# Mutating a nanobody against a Gcp-like protein

The target, a Gcp-like domain-containing protein from the Parcubacteria group: MILCIDTTQKEKLEVRIYDSRREQSDMISVPFFCNESELLLKTIDDILKKNTLQKPQGIIVVKGATGRFSRIRLGVTITNALGFAWDVPVFGILQNEEIESAVHTISESAGFEAPVIPVYDKEPNVI

The starting nanobody, numbered sequentially rather than by an antibody scheme: QVQLQESGGGLVQAGGSLRLSCAASGSIDRIILMGWYRQAPGKEREQVAGIYIEDFPLYADSVKGRFTISRDNDTVYLQMNSLKPEDTAVYYCAASAVYSGGSGPADTYWGQGTQVTVSS

A model of the two together, with the target as the first chain:
């Protein structure tokens, strides 16, 4: 089971589970609200519990390029932290990339090797 | 398809308390987030407090420790303690639902608002 995280949409965050056949088997979508990182972590915990998983075999995150810098960073930072803590591979995709090829690629990896780096379509605000 | 009925606003002295209620009806089994926004005159609407699913509260920094959100089935409560004049606003209940299958947009439903006025 592969976890997919998308925080790049305007009004909502989404988390998805993909099975071994590269098919989406579950999803939770929730509006952004205060405490965005806590909300994302709780949403991830809920989808894992709903699917009787203690951890995914890997994490895919939408790393950009369109969206608010802070929202892209939220998804990427949480993905890297969880990938490191669980020792599972992480992989970044752009909004228009096919998830199924990323699911295939990450399923061949054994553990956390390198963090996902965010991609922005504009220069980030320095403050 | 979701209707929200707010109550509990009013005039209160600084340092006082109010309790807001919001009852949801209609297609409520798909609601994933309920909560409160507020808007003071000349300001943008801002998030105050929300509850994810049934029991995971979220608070704006400006209200942490003073406000408590809770949910009992289809009703959400906002207990507002230690009120300040800066809390004066129209408070709006909001509920957000998602369609099954996860591909549809989130629908957000709004109450009509209730005035909270905190005198100094």
């Amino acid at each position: 089971m592969i976890l997919c995280i998308d925080t790049t949409q305007k009004e909502k965050l989404e988390v998805r589970i993909y099975d071994s056949r590269r098919e989406q088997s579950d999803m939770i979508s929730v509006p952004f609200f205060c405490n965005e990182s806590e909300l994302l972590l709780k949403t991830i915990d809920d989808i894992l519990k709903k699917n009787t998983l203690q951890k995914p075999q890997g994490i895919i995150v939408v790393k950009g390029a369109t969206g608010r810098f802070s929202r892209i960073r939220l998804g990427v930072t949480i993905t890297n932290a969880l990938g490191f803590a669980w020792d599972v591979p992480v992989f970044g995709i752009l909004q228009n990339e096919e998830i199924e090829s990323a699911v295939h690629t990450i399923s061949e990896s054994a553990g956390f090797e390198a963090p996902v780096i965010p991609v922005y379509d504009k220069e980030p605000n320095v403050i | 398809q979701v209707q929200l009925q707010e109550s509990g606003g009013g005039l209160v002295q600084a340092g006082g308390s109010l309790r807001l209620s919001c009852a949801a009806s209609g297609s409520i089994d798909r609601i994933i987030l309920m909560g409160w926004y507020r808007q003071a005159p000349g300001k943008e609407r801002e998030q105050v407090a929300g509850i994810y699913i049934e029991d995971f509260p979220l608070y704006a920094d400006s209200v942490k420790g003073r406000f408590t959100i809770s949910r009992d089935n289809d009703t959400v409560y906002l207990q507002m303690n230690s009120l300040k004049p800066e809390d004066t606003a129209v408070y709006y209940c909001a509920a957000s639902a998602v369609y099954s299958g996860g591909s549809g947009p989130a629908d957000t439903y709004w109450g009509q608002g209730t005035q909270v006025t905190v005198s100094s």

The site spanned the target's strands around Lys12 and Ser25 to Pro31, a loop from Phe32 to Asn35, and a helix from Glu38 to Lys50. The binder's CDR1 and framework met target Val30 to Cys34, CDR2 lay against the loop and helix, and CDR3 reached the strands. All structures and binding effects described here were computed, not measured.

1. Scoring leucine 33 to tyrosine, glycine 50 to serine and leucine 58 to phenylalanine suggested far poorer binding than the starting design. Both binder leucines had packed against target Phe33, which Gly50 grazed. The variant had no reliable pose, so crowding by three larger side chains was only a possible explanation.

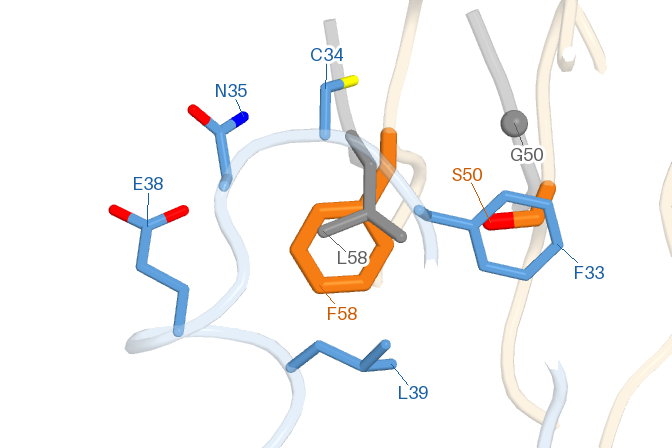
Leucine 58 to phenylalanine and glycine 50 to serine near target Phe33, Asn35 and Leu39, with old side chains gray, new ones orange and target residues blue. These views use one predicted model apiece and draw its polar contacts as dashes; the description keeps to bonds found in a majority of the models.

2. With tyrosine 52 to histidine and glycine 104 to aspartate, predicted affinity fell far below that of the starting design. Binder Tyr52 had packed against target Val30, Leu39 and Lys42 and hydrogen-bonded to Asp46, while Gly104's backbone bonded to target Lys12. No dependable pose emerged, but the shorter histidine might have failed to span tyrosine's partners.

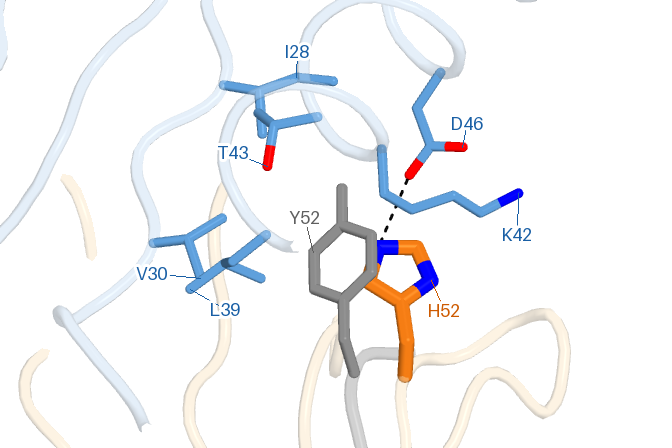
Tyrosine 52 to histidine among target Val30, Leu39, Lys42 and Asp46.

3. The binder carrying tyrosine 52 to arginine, leucine 58 to valine and serine 96 to asparagine was predicted to underperform the start by a wide margin. It could not be placed with confidence. Arginine could in principle pair with target Asp46, but lacks a ring for packing and might be repelled by target Lys42. Valine offered less reach toward target Phe33 and Leu39.

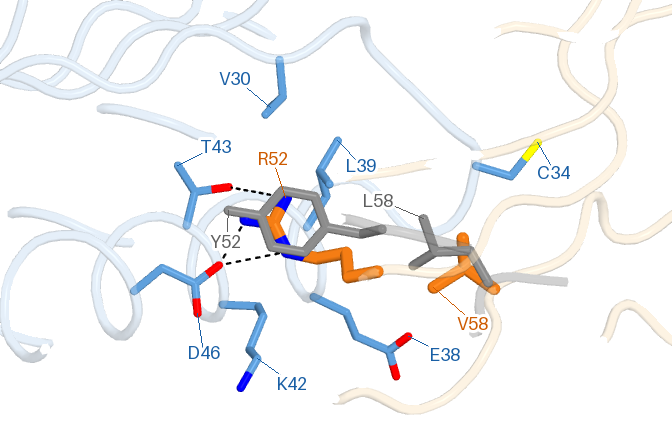
Tyrosine 52 to arginine and leucine 58 to valine near target Leu39, Lys42 and Asp46.

4. Modelling tyrosine 59 to lysine, glycine 102 to alanine and serine 103 to alanine suggested poorer binding than the start. Binder residue 59 kept its hydrogen bond to target Asn35, which used the binder's backbone. The two CDR3 positions had little contact before or after, so the contacts did not explain the decline.

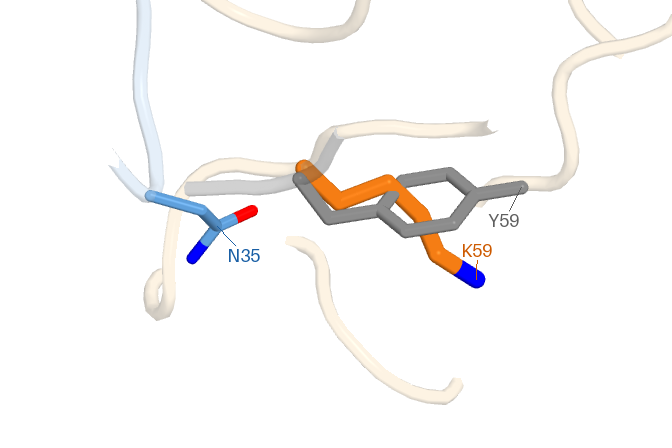
Tyrosine 59 to lysine beside target Asn35.

5. In silico, tyrosine 59 to lysine, glycine 101 to leucine and serine 103 to aspartate lowered affinity sharply relative to the start. The backbone bond to target Asn35 again survived. Binder Leu101 and Asp103 merely exchanged faint contacts with target Met27 for faint ones nearby, leaving the loss unexplained.

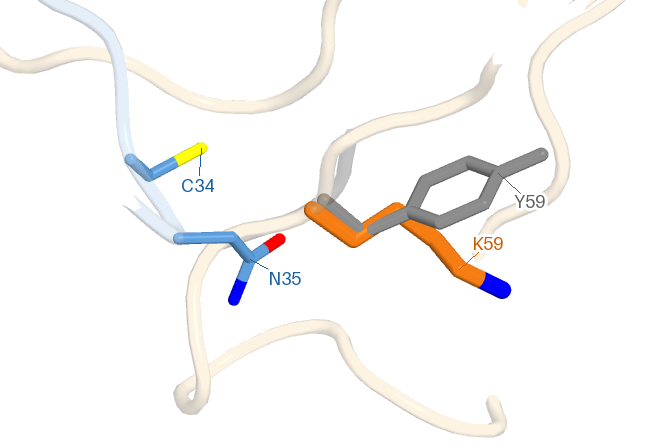
Tyrosine 59 to lysine near target Cys34 and Asn35.

6. Carrying leucine 58 to isoleucine, glycine 102 to glutamine and serine 103 to aspartate, the binder was expected to fall far short of the start. Ile58 packed against target Cys34 in place of Phe33, and neither new CDR3 residue made steady contact. Binder Tyr52 lost its hold on target Asp46, and binder Gln47 its packing on Cys34. A new salt bridge from binder Lys64 to target Glu38 apparently did not compensate.

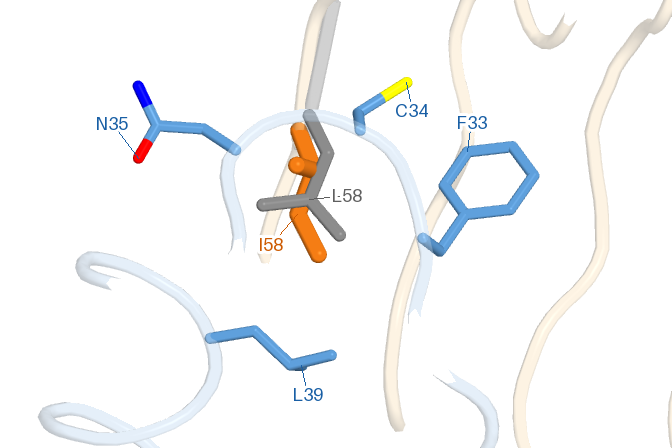
Leucine 58 to isoleucine among target Phe33, Cys34, Asn35 and Leu39.

7. Scoring valine 98 to glutamine and alanine 106 to proline suggested better binding, and this variant became the best design so far. The longer Gln98 packed against target Ser29, which valine had only brushed. Pro106 rested on target Pro31, whereas alanine had lacked a steady partner. Either mutation, or both, could have helped seat CDR3 on the strand.

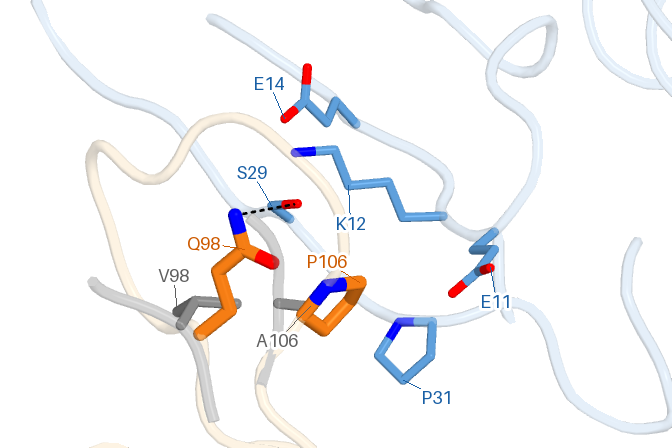
Alanine 106 to proline and valine 98 to glutamine near target Lys12, Ser29 and Pro31.

8. With leucine 58 to tyrosine and tyrosine 59 to phenylalanine, computed affinity declined steeply relative to the best design so far, and the pose was uncertain. The second mutation removed only a hydroxyl from a residue that bonded through its backbone. Suspicion therefore fell on binder position 58, where a rigid ring might not fit among target Phe33, Asn35 and Leu39.

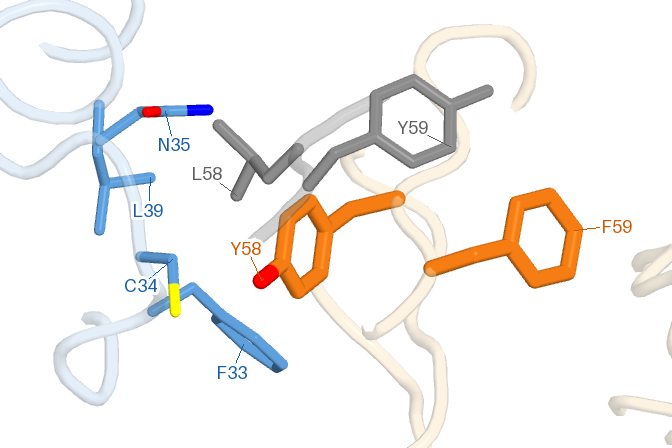
Leucine 58 to tyrosine and tyrosine 59 to phenylalanine near target Phe33, Asn35 and Leu39.

9. The variant with leucine 33 to phenylalanine, glycine 101 to tyrosine and glycine 104 to isoleucine was predicted to bind far less well than the best design so far. No trustworthy pose was found. A ring at binder position 33 might have crowded target Pro31 and Phe33, while replacing two glycines could have restricted the shape of CDR3.

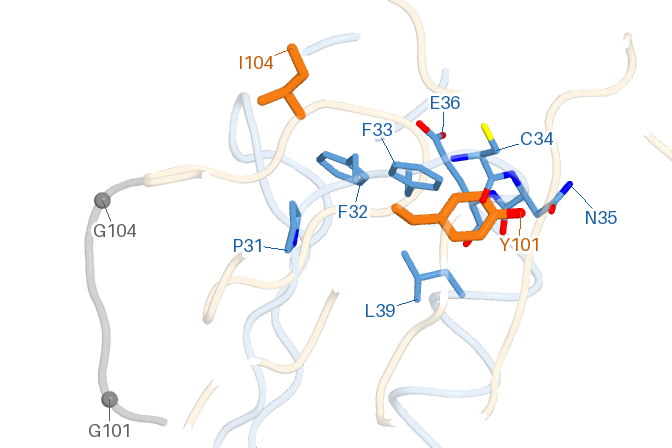
Glycine 101 to tyrosine and glycine 104 to isoleucine, laid onto the earlier design's pose, with target Pro31 to Glu36 and Leu39.

10. Modelling phenylalanine 56 to tyrosine, glycine 102 to phenylalanine and proline 105 to isoleucine suggested poorer binding than the best design so far. Tyr56 kept its packing on target Glu38 and Lys42 and added a hydrogen bond to Glu38, but Phe102 and Ile105 hardly met the target. Despite other gains, binder Gln47, Leu58 and Gln98 lost packing on target Cys34, Asn35 and Ser29, respectively, which may have outweighed the new bond.

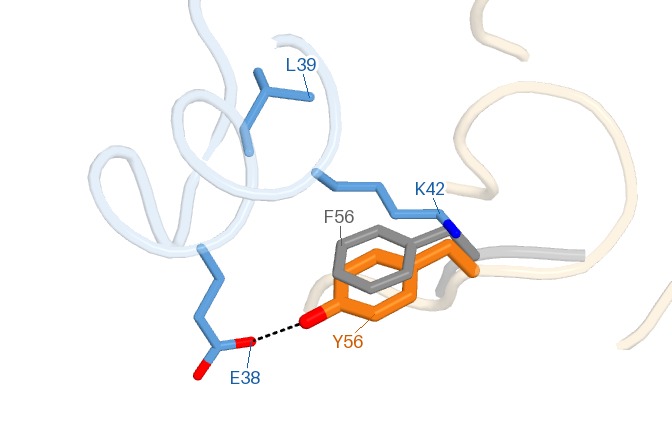
Phenylalanine 56 to tyrosine beside target Glu38, Leu39 and Lys42.

11. In silico, serine 96 to phenylalanine, glycine 101 to arginine and glycine 102 to leucine improved affinity over the best design so far, and all three were carried forward. Phe96 offered target Pro31 a ring in place of serine, although binder Leu33 and Pro106 lost their packing there. Both glycines had only grazed target Met27. Arg101 now formed a salt bridge with target Asp26 and a backbone-to-backbone bond with Met27, though it lay near the like-charged Lys50. Leu102 packed on target Ser25 and bonded through its backbone to Gln24. This wider grip on the strand plausibly contributed.

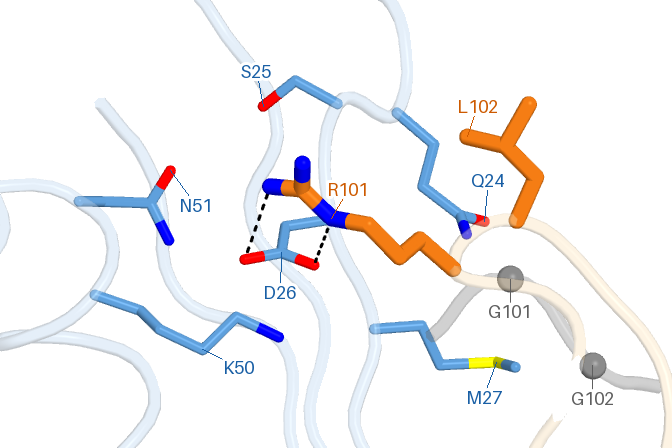
Glycine 101 to arginine and glycine 102 to leucine near target Gln24 to Met27 and Lys50, with the old binder laid onto the new pose.

12. Carrying tyrosine 52 to histidine, leucine 58 to tryptophan and leucine 102 to histidine, the binder was expected to trail the best design so far badly. Its placement was unresolved. The mutations disturbed contacts with the target's helix, loop and strand at once, so none could be singled out.

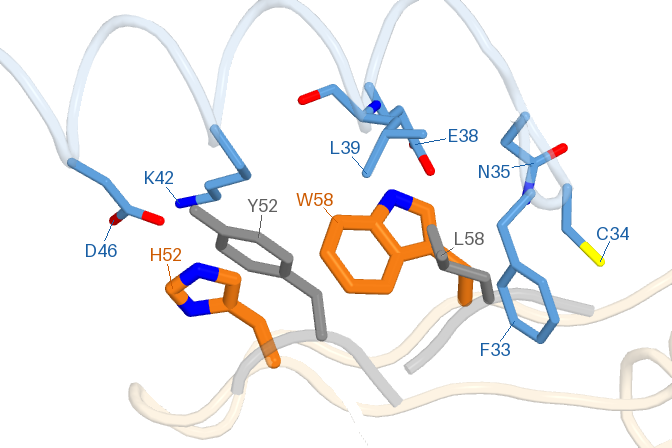
Tyrosine 52 to histidine and leucine 58 to tryptophan near target Phe33, Leu39, Lys42 and Asp46.

13. Scoring phenylalanine 96 to tyrosine, leucine 102 to glycine and glycine 104 to serine suggested poorer binding than the best design so far. Tyr96 still packed on target Pro31, and Ser104 found no steady partner. Gly102 gave up the contacts with target Gln24 and Ser25, and binder Arg101 lost its backbone bond to Met27, hinting that leucine had helped hold this stretch in place.

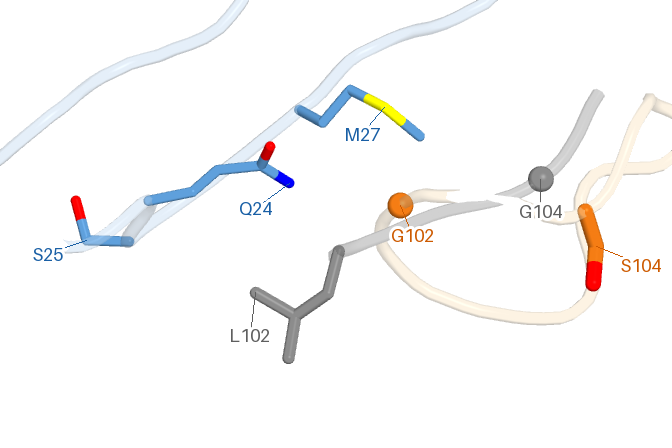
Leucine 102 to glycine and glycine 104 to serine, with target Gln24, Ser25 and Met27.

14. With glycine 104 to serine and proline 106 to isoleucine, predicted affinity was about on par with the best design so far, and neither mutation was kept. Ser104 hydrogen-bonded to target Lys12 and Glu14, and Ile106 extended proline's packing on Ser29 to Lys12 and Val30. These gains may have been offset as binder Gln98 lost a bond to target Met27's backbone and binder Pro105 left target Lys12.

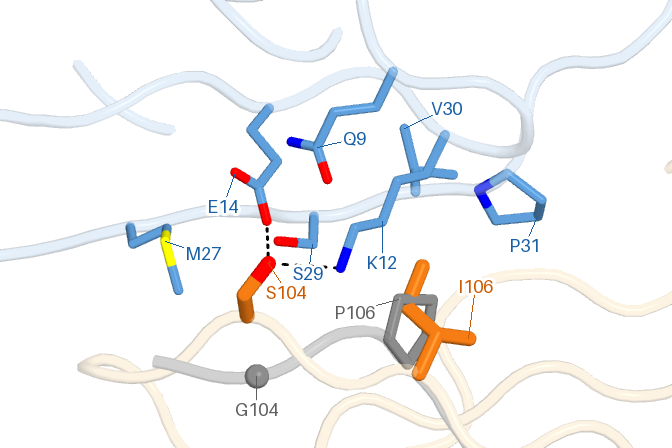
Proline 106 to isoleucine and glycine 104 to serine near target Lys12, Glu14, Ser29 and Val30.

15. The binder carrying isoleucine 32 to valine, tyrosine 99 to arginine and proline 106 to isoleucine was predicted to outperform the best design so far, and replaced it. Val32 preserved the packing on target Val30, and position 99 still had no steady contact. The branched Ile106 covered target Lys12, Ser29, Val30 and Pro31, while binder Gly104's backbone bonded to Lys12 and Ser29. Some contacts lapsed, including binder Arg101's backbone bond to target Met27. Ile106 was the most visible gain, but was never tested alone.

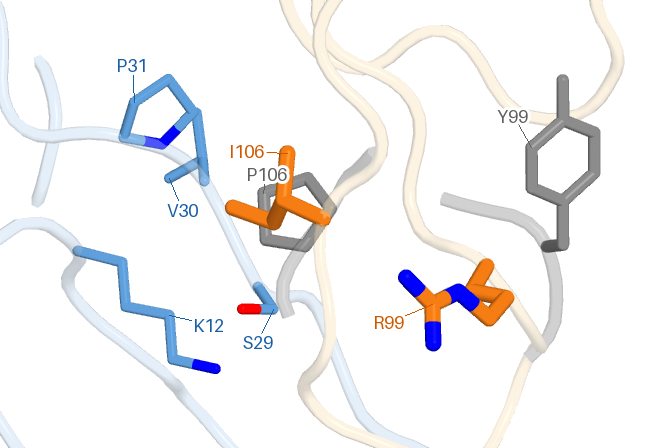
Proline 106 to isoleucine and tyrosine 99 to arginine, with target Lys12, Ser29, Val30 and Pro31.

That last variant was the best overall, with a confidently modelled interface and far better predicted binding than the start. It had acquired Val32, Phe96, Gln98, Arg99, Arg101, Leu102 and Ile106.

Final sequence: QVQLQESGGGLVQAGGSLRLSCAASGSIDRIVLMGWYRQAPGKEREQVAGIYIEDFPLYADSVKGRFTISRDNDTVYLQMNSLKPEDTAVYYCAAFAQRSRLSGPIDTYWGQGTQVTVSS

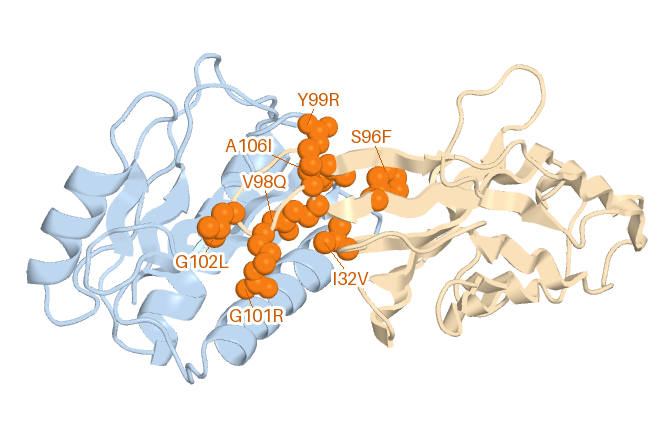
The final complex, with the target pale blue, the binder pale orange and side chains that differ from the start as orange spheres.

For this target, the predictions favored preserving the contacts with its loop and helix. Binder Leu33, Tyr37, Gln47 and Leu58 surrounded target Phe33, with Gln47's amide bonding to the loop's backbone. Binder Tyr52 supplied both a ring for packing and a hydrogen bond to target Asp46, while Phe56 lay against target Glu38 and Lys42.

Along the target's strands, the predictions favored more CDR3 contact: an aromatic ring at binder position 96 for target Pro31, glutamine at 98 for the backbone of Met27 and Ser29, leucine at 102 for Ser25 and Asp26, and isoleucine at 106, with glycine retained at 104. Binder Arg101 was less well supported, since the final model showed it near target Lys50 with no clear salt bridge to Asp26.

The predictions disfavored variants with rings at binder position 33, aspartate at 103, or any tested replacement of Tyr52, Leu58 or Tyr59. Because every variant combined mutations, these preferences remained inferences about individual positions.